# A nanobody against a Mycolicibacterium PASTA domain

The target is a PASTA domain-containing protein from Mycolicibacterium.

Target sequence: MLFAMPDITGMFWAEAEQVLGAAGWSGSVVKEPDVAAGEYSANQIAFQSPAPGQPVEATTKITVRFAQ

Starting nanobody, numbered sequentially along the chain: QVQLQESGGGLVQAGGSLRLSCAASGHGFSTYSIGWFRQAPGKEREFVGAIIGNGGFTSYADSVKDRFTISRDNAKNTVYLEMNNLKPEDTAVYYCAASRIPGIIMLEPEAYDYWGQGTQVTVSS

Predicted starting complex, target first:
């Protein structure tokens, strides 16, 4: 099972988890330190890895940083 | 459920352009991600590109990136594949397919629930 990494920036984690889970993702998430909000509201995802469009498998590790 | 029909295929010279359409009938078109796949003789179906249900995200195979563009018009229940700078290796039957996961682009054909009949694209040198 392989899907293109969605653009989850601007989502809250609950929304992103539902989207990723619907594609069959069950891997680990790594939370890196929060960043200044910039264009986002507090607790929205401001950074993601893998980047949008990159291939993702069910066990791919996803890294996020939230807006402060 | 959705039923899909491709159109716009044909013969075109290398360097030319062609626009394919994928027309959907049935309900809930905007809840489907739509992918384009192609199959050349003797090869497996391969991912060309796709667009999520609300049109906000597209993804393309490396071999067609910067030459192909996918767009959708949910009011007309149609997805378009604009193909530019066509090459002989683009020759294939092109299929559109629908996935019930509207916010995700699945890369494998097995993840798509509904398929069109296909339209032939032939690129001559």
């Amino acid at each position: 099972m392989l899907f293109a990494m969605p653009d989850i920036t601007g989502m809250f984690w609950a929304e992103a988890e539902q989207v990723l889970g619907a594609a069959g993702w069950s891997g680990s998430v790594v939370k890196e330190p929060d960043v200044a909000a910039g264009e986002y509201s507090a607790n929205q995802i401001a950074f993601q890895s893998p980047a949008p469009g990159q291939p993702v498998e069910a066990t791919t590790k996803i890294t996020v940083r939230f807006a402060q | 459920q959705v039923q899909l029909q491709e159109s716009g295929g044909g013969l075109v010279q290398a360097g030319g352009s062609l626009r394919l359409s994928c027309a959907a009938s049935g309900h809930g078109f905007s809840t489907y991600s739509i992918g384009w796949f192609r199959q050349a003789p003797g090869k497996e179906r391969e991912f060309v590109g796709a667009i999520i249900g609300n049109g906000g995200f597209t993804s393309y195979a490396d071999s067609v990136k910067d030459r192909f563009t996918i767009s959708r018009d949910n009011a007309k229940n149609t997805v378009y594949l604009e193909m530019n700078n066509l090459k002989p290796e683009d020759t294939a039957v092109y299929y559109c397919a629908a996935s019930r996961i509207p916010g995700i682009i699945m890369l494998e054909p097995e993840a798509y629930d509904y398929w069109g009949q296909g339209t032939q694209v032939t690129v001559s040198s």

All structures and outcomes here are computed predictions, and none has been measured.

## The CDR3 loop and its CDR2 neighbors

The first trial, Phe57→Tyr + Ile101→Phe + Gly103→Lys + Leu107→Phe, is predicted to destabilize the complex severely. In the template (the best design so far), the binder's CDR3 residue Leu107 forms a backbone hydrogen bond with target Leu2 and nestles against Leu2, Phe3, Ala4 and Pro55. Binder Phe57, in CDR2, rests on target Pro52, while binder Ile101 and Gly103 lie by the target's helix. All four replacements add bulk, so crowding is plausible, but the variant has no reliable pose to show where.

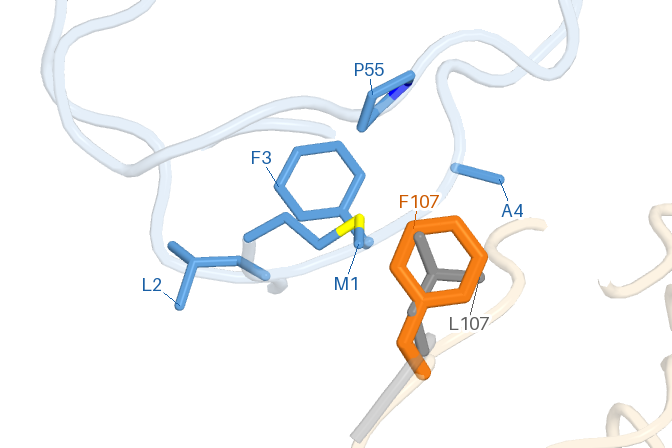
Leu107→Phe beside target Leu2, Phe3, Ala4 and Pro55, with the old side chain in gray, the new one in orange and target residues in blue. Throughout, dashed lines are the polar contacts of just the one model drawn; the text counts only contacts that most of the models share.

With Phe57→Tyr + Ser59→Gly + Ile104→Phe + Ile105→Arg, predicted affinity is far lower. The template's Ile104 sits in a hydrophobic patch formed by target Phe3, Pro6, Val19 and Ala23. Its neighbor Ile105 lies against target Ala4 and hydrogen-bonds to it, backbone to backbone. A rigid ring may not fit the patch, and arginine brings charge to a nonpolar contact, though the variant's placement is too uncertain to confirm either idea.

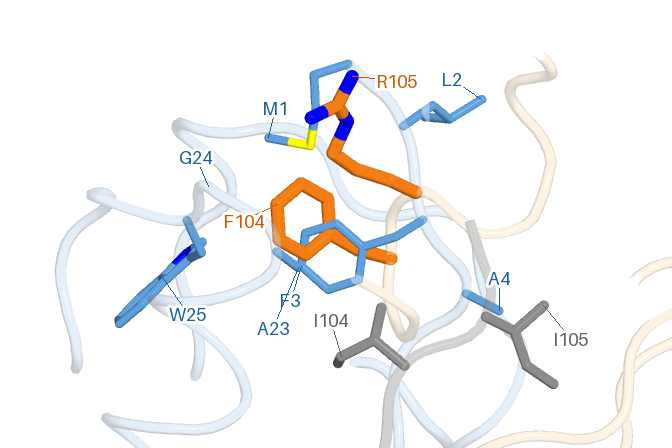
Ile104→Phe + Ile105→Arg, laid onto the template's pose near target Phe3, Ala4 and Ala23.

Ile101→Pro + Met106→Leu is expected to hurt badly. In the template, Ile101 touches Ala22 on the target's helix, and Met106 covers target Met1 and Phe3. Proline constrains the loop backbone, while leucine has less reach than methionine. Either could explain why the model no longer settles on a binding mode.

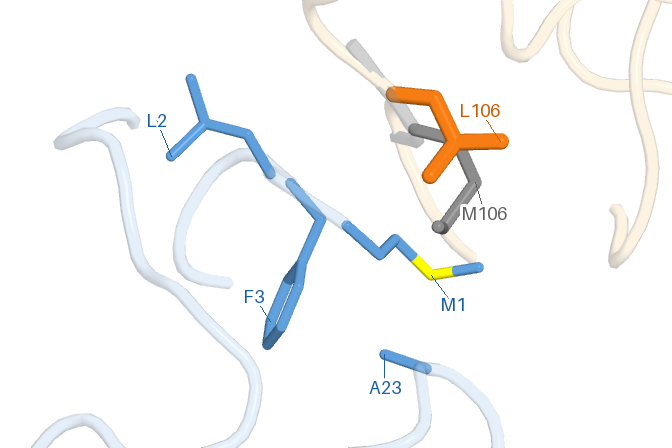
Met106→Leu among target Met1, Leu2, Phe3 and Ala23.

## The target's Leu2–Ala4 edge and Pro52

Next comes Phe57→Ala + Ile101→Leu + Ile104→Val + Leu107→Tyr, which is predicted to destabilize the complex. Alanine removes the ring that meets target Pro52, valine offers less surface to target Phe3 and the helix, and tyrosine puts a large ring where leucine meets target Pro55. The setback is smaller than the earlier ones, but without a dependable pose the contacts cannot say why.

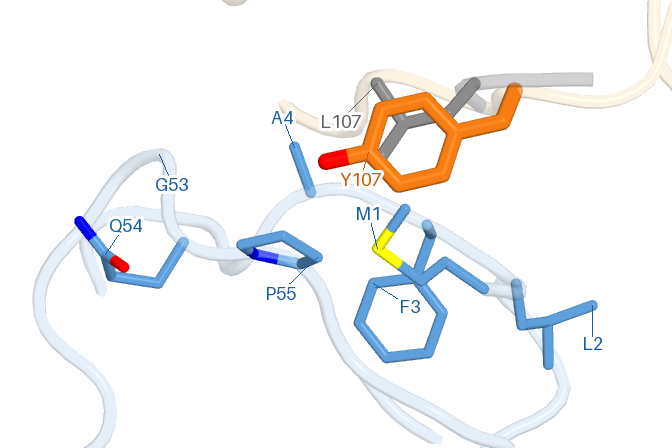
Leu107→Tyr next to target Leu2, Phe3, Ala4 and Pro55.

Predicted affinity falls sharply with Leu107→Tyr + Glu108→Tyr. Both original residues hydrogen-bond to the backbone of target Leu2, so this pair disturbs a single anchoring point from two sides. Adjacent aromatic rings may be hard to accommodate there, and position 108 loses its acidic group. No convincing docked arrangement emerges.

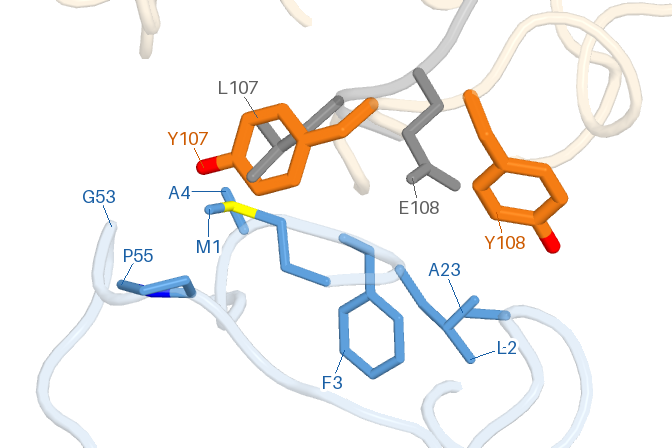
Leu107→Tyr + Glu108→Tyr with target Met1 through Ala4 and Pro55.

Phe57→Gln + Leu107→Gln is also expected to hurt a great deal. The template presents hydrophobic side chains to target Pro52 and Pro55, and here both become polar amides. Burying an amide costs favorable interactions with water, which proline rings do little to repay. That is a reasonable guess at the cause, since the variant cannot be placed with confidence.

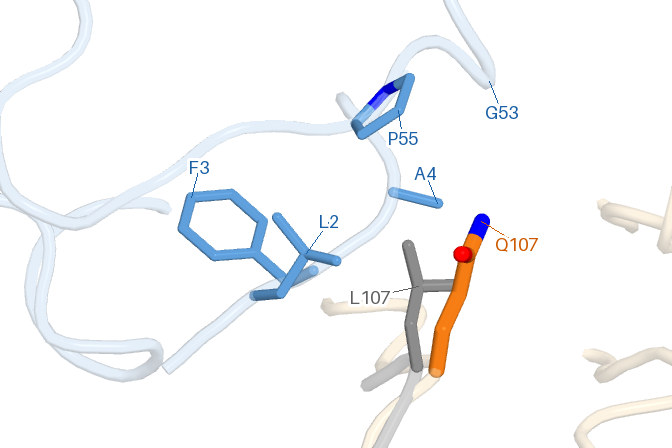
Leu107→Gln, overlaid on the template's pose by target Leu2, Phe3, Ala4 and Pro55.

For Phe57→Tyr + Leu107→Phe, predicted affinity is again much lower. This is half of the first trial's set, and it is enough to leave the pose unresolved. Position 107 stays hydrophobic, so the space between target Leu2 and Pro55 may select for shape as well as greasiness. The added hydroxyl at binder position 57 remains an alternative explanation.

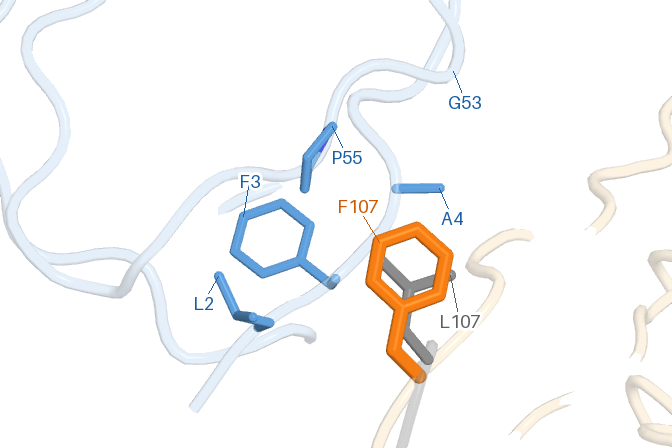
Leu107→Phe against target Leu2, Phe3, Ala4, Gly53 and Pro55.

## Side chains along the CDR3 backbone pairing

Ser59→Gly + Ile101→Val + Ile105→Arg + Leu107→Val is predicted to destabilize the complex strongly. The template's Ser59 only grazes target Ala4 and Gly53, whereas Ile105 and Leu107 pair with the target's backbone like a short β-strand. Changing their side chains could loosen the packing that holds those bonds in register. With no trustworthy pose, the effect of trimming binder Ile101 beside target Ala22 cannot be separated out.

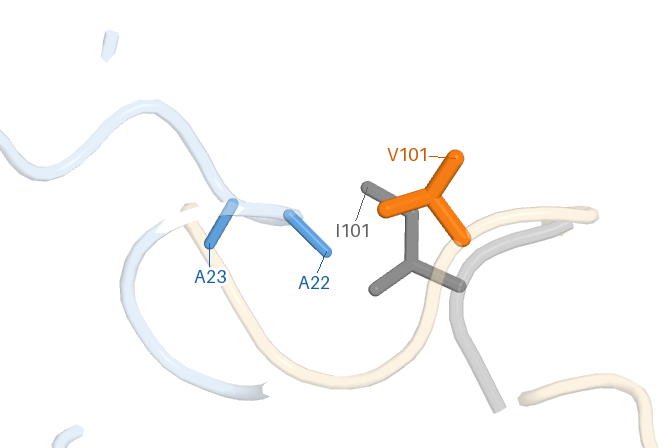
Ile101→Val, superimposed on the template's pose near target Ala22 and Ala23.

The combination Ser59→Ile + Ile105→Leu + Leu107→Met + Glu108→Thr gives far lower predicted affinity. Positions 105 and 107 remain nonpolar but present different shapes to target Ala4 and Pro55. Threonine may not reproduce glutamate's bond to target Leu2, and isoleucine adds bulk near target Gly53. The binding geometry becomes uncertain, and any of these could contribute.

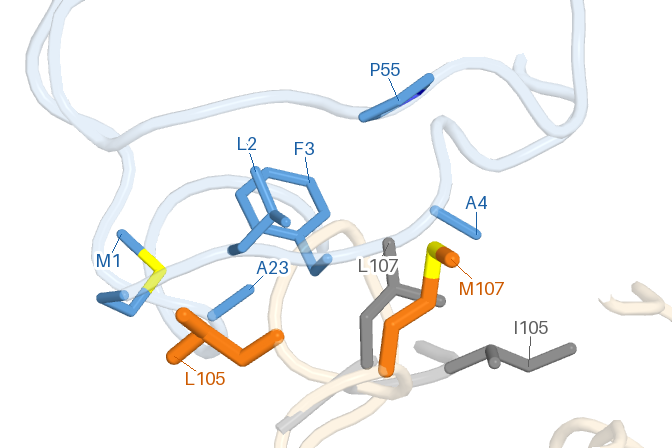
Leu107→Met + Ile105→Leu, laid onto the template's pose beside target Leu2, Phe3, Ala4 and Pro55.

A large penalty is predicted for Phe57→Tyr + Ile104→Thr + Leu107→His + Glu108→Ala, too. Threonine and histidine put polar groups into the two sites flanking target Phe3, and alanine has no side-chain group to bond with the backbone of target Leu2. The model finds no clear way to dock the variant, perhaps because several supports weaken together.

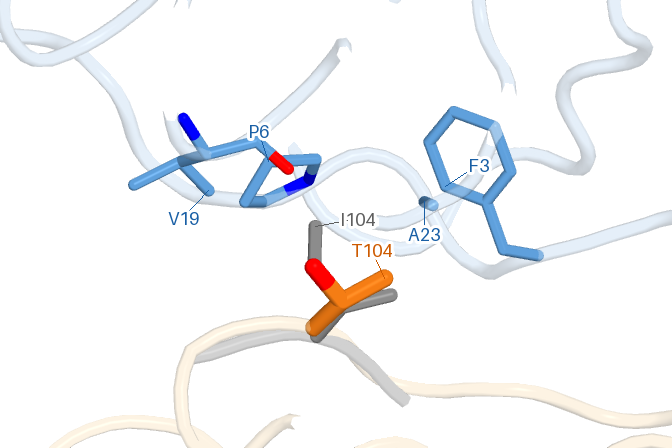
Ile104→Thr, placed on the template's pose among target Phe3, Pro6, Val19 and Ala23.

Ile105→Val + Leu107→Ile is expected to hurt severely. Chemically these are small steps: one removes a methylene beside target Ala4, and the other moves a branch closer to the backbone beside target Leu2. Both new residues normally suit β-strands, yet the pose is no longer well defined. This suggests that the pairing depends on exact side-chain fit. The starting design remains the template.

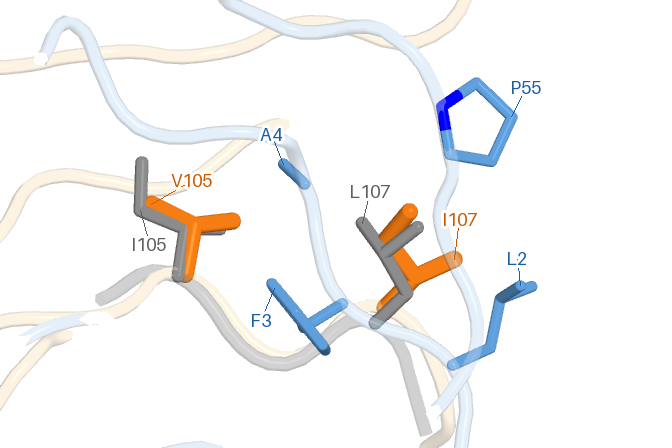
Leu107→Ile + Ile105→Val alongside target Leu2, Phe3, Ala4 and Pro55.

## Around target Met1

Met106→Trp + Ala111→Gly is predicted to stabilize the complex. Tryptophan keeps methionine's contacts with target Met1 and Phe3 and also reaches Ala23, so its broad ring spans the target's N-terminal segment and helix. Binder Gly111 brushes target Met1, where alanine had no consistent contact, while binder Ile104 loses touch with target Pro6. The wider hydrophobic cover is the likeliest source of the gain, although glycine may help the loop adjust. Both replacements enter the template.

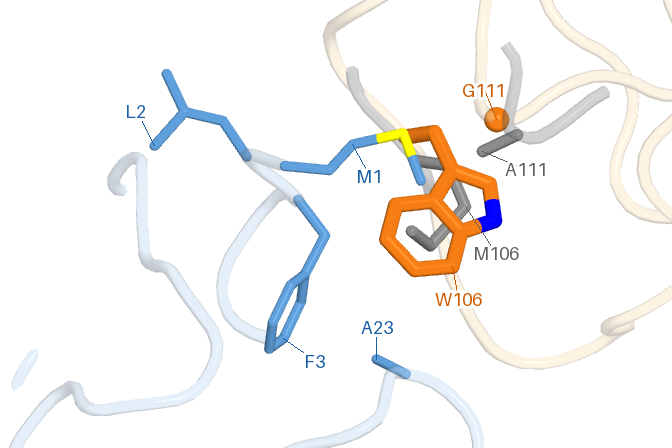
Met106→Trp + Ala111→Gly with target Met1, Leu2, Phe3 and Ala23.

With Ile101→Val + Glu108→Asp, predicted affinity is much higher. Valine still meets target Ala22. Aspartate, like the glutamate in the current template, lies against target Met1 and hydrogen-bonds to the backbone of Leu2. Since the partners are unchanged, the contacts do not explain the size of the gain, though shorter side chains may hold the same interactions with less flexibility. Val101 also appeared in a much poorer variant above, a reminder that one replacement cannot be judged from its group's result. This pair is carried forward.

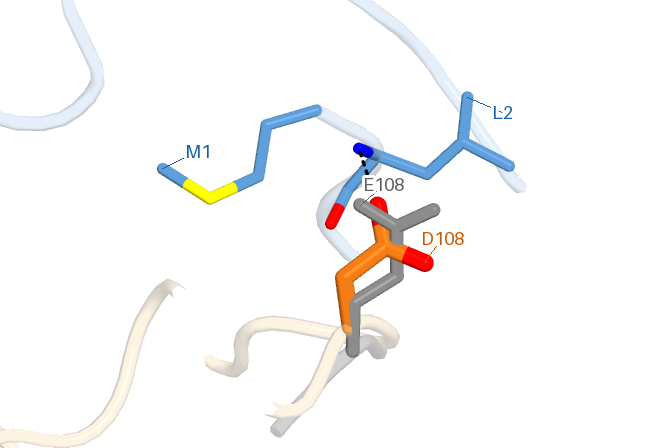
Glu108→Asp beside target Met1 and Leu2.

## The helix face and the surrounding loops

Thr31→Arg + Gly56→Lys + Gly103→Asp + Pro109→Glu is expected to help. Binder Asp103 rests against target Val19, which glycine only skimmed. Valine cannot pair with a charge, so any benefit there probably comes from added surface at the rim, where a carboxylate could stay in water. Binder positions 31, 56 and 109 make no lasting target contact before or after, though they might act through loop shape or overall charge. All four join the template, with the credit unassigned.

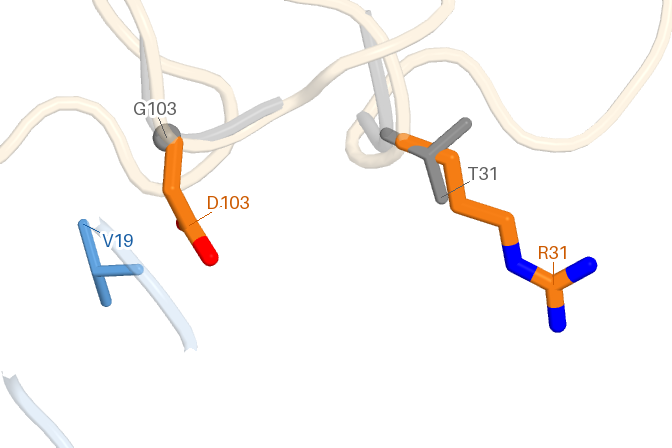
Gly103→Asp + Thr31→Arg, shown with target Val19.

Ser59→Asp + Ile104→Met is predicted to destabilize the complex markedly. The template's Ile104 now fits among target Phe3, Val19, Ala22 and Ala23, and flexible, unbranched methionine may fill that space less snugly. Aspartate meanwhile brings a charge near target Ala4 and Gly53, neither of which can balance it. The variant lacks a credible pose, so both readings are tentative.

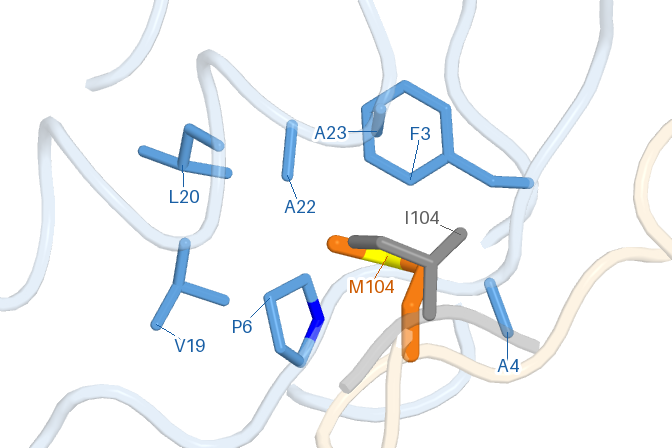
Ile104→Met surrounded by target Phe3, Pro6, Val19, Ala22 and Ala23.

Predicted affinity drops steeply for Ser59→Tyr + Ile104→Tyr. Large rings replace a small serine near the target's strands and a compact isoleucine against its helix. Crowding could account for the poorly defined complex. Smaller residues at binder position 104 also came in poorer variants, which points to a need for isoleucine's particular size and shape.

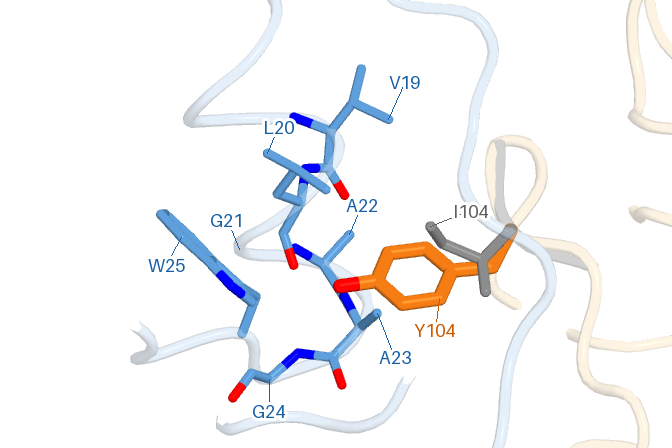
Ile104→Tyr, overlaid on the template's pose beside target Val19 through Trp25.

Val101→Leu + Leu107→Gln is expected to hurt substantially. Leucine enlarges the side chain facing target Ala22, and glutamine again puts an amide against target Leu2, Phe3, Ala4 and Pro55. Even with the accumulated gains, the model cannot position this variant reliably, plausibly because leucine's hydrophobic fit at 107 still matters. The template stays as it is.

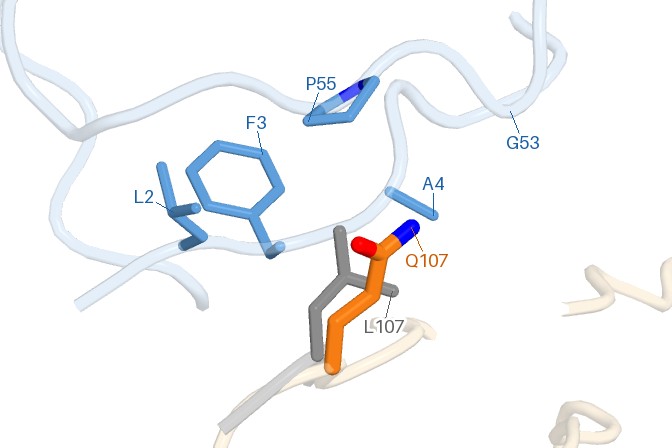
Leu107→Gln, laid onto the template's pose near target Leu2, Phe3, Ala4 and Pro55.

## What the target wants from a binder

The best design combines Thr31→Arg + Gly56→Lys + Ile101→Val + Gly103→Asp + Met106→Trp + Glu108→Asp + Pro109→Glu + Ala111→Gly. Its predicted affinity is far higher than the starting design's, and its interface is modelled with confidence.

Final nanobody: QVQLQESGGGLVQAGGSLRLSCAASGHGFSRYSIGWFRQAPGKEREFVGAIIGNGKFTSYADSVKDRFTISRDNAKNTVYLEMNNLKPEDTAVYYCAASRVPDIIWLDEEGYDYWGQGTQVTVSS

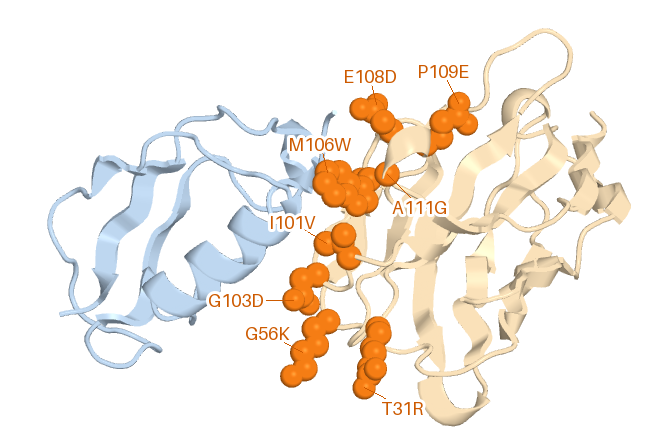
The final complex, with the target in pale blue, the binder in pale orange and side chains that differ from the start as orange spheres.

The predictions favor a CDR3 that pairs with the target's N-terminal backbone, binder Ile105 with target Ala4 and binder Leu107 with target Leu2, supported by closely fitted hydrophobic side chains. They favor keeping Leu107 against target Phe3 and Pro55, and Ile104 between target Phe3 and the helix. In CDR2 they favor retaining Phe57, whose ring contacts target Pro6, Asp7 and Pro52 in the final design, and a small Ser59. Every variant altering one of these five binder residues fares worse, although none was changed alone.

Around that core, the models prefer a broad aromatic at binder position 106 across target Met1, Phe3 and Ala23, and a short acid at 108 bonding to the backbone of target Leu2. They also prefer a compact hydrophobe at 101 by target Ala22, and accept aspartate at 103 by target Val19. These preferences likewise come from grouped replacements.

The predictions argue against polar groups, rings or even near-equivalent aliphatic swaps at binder positions 104 and 107, and against reshaping 105. They favor preserving that core and adjusting the residues beside it.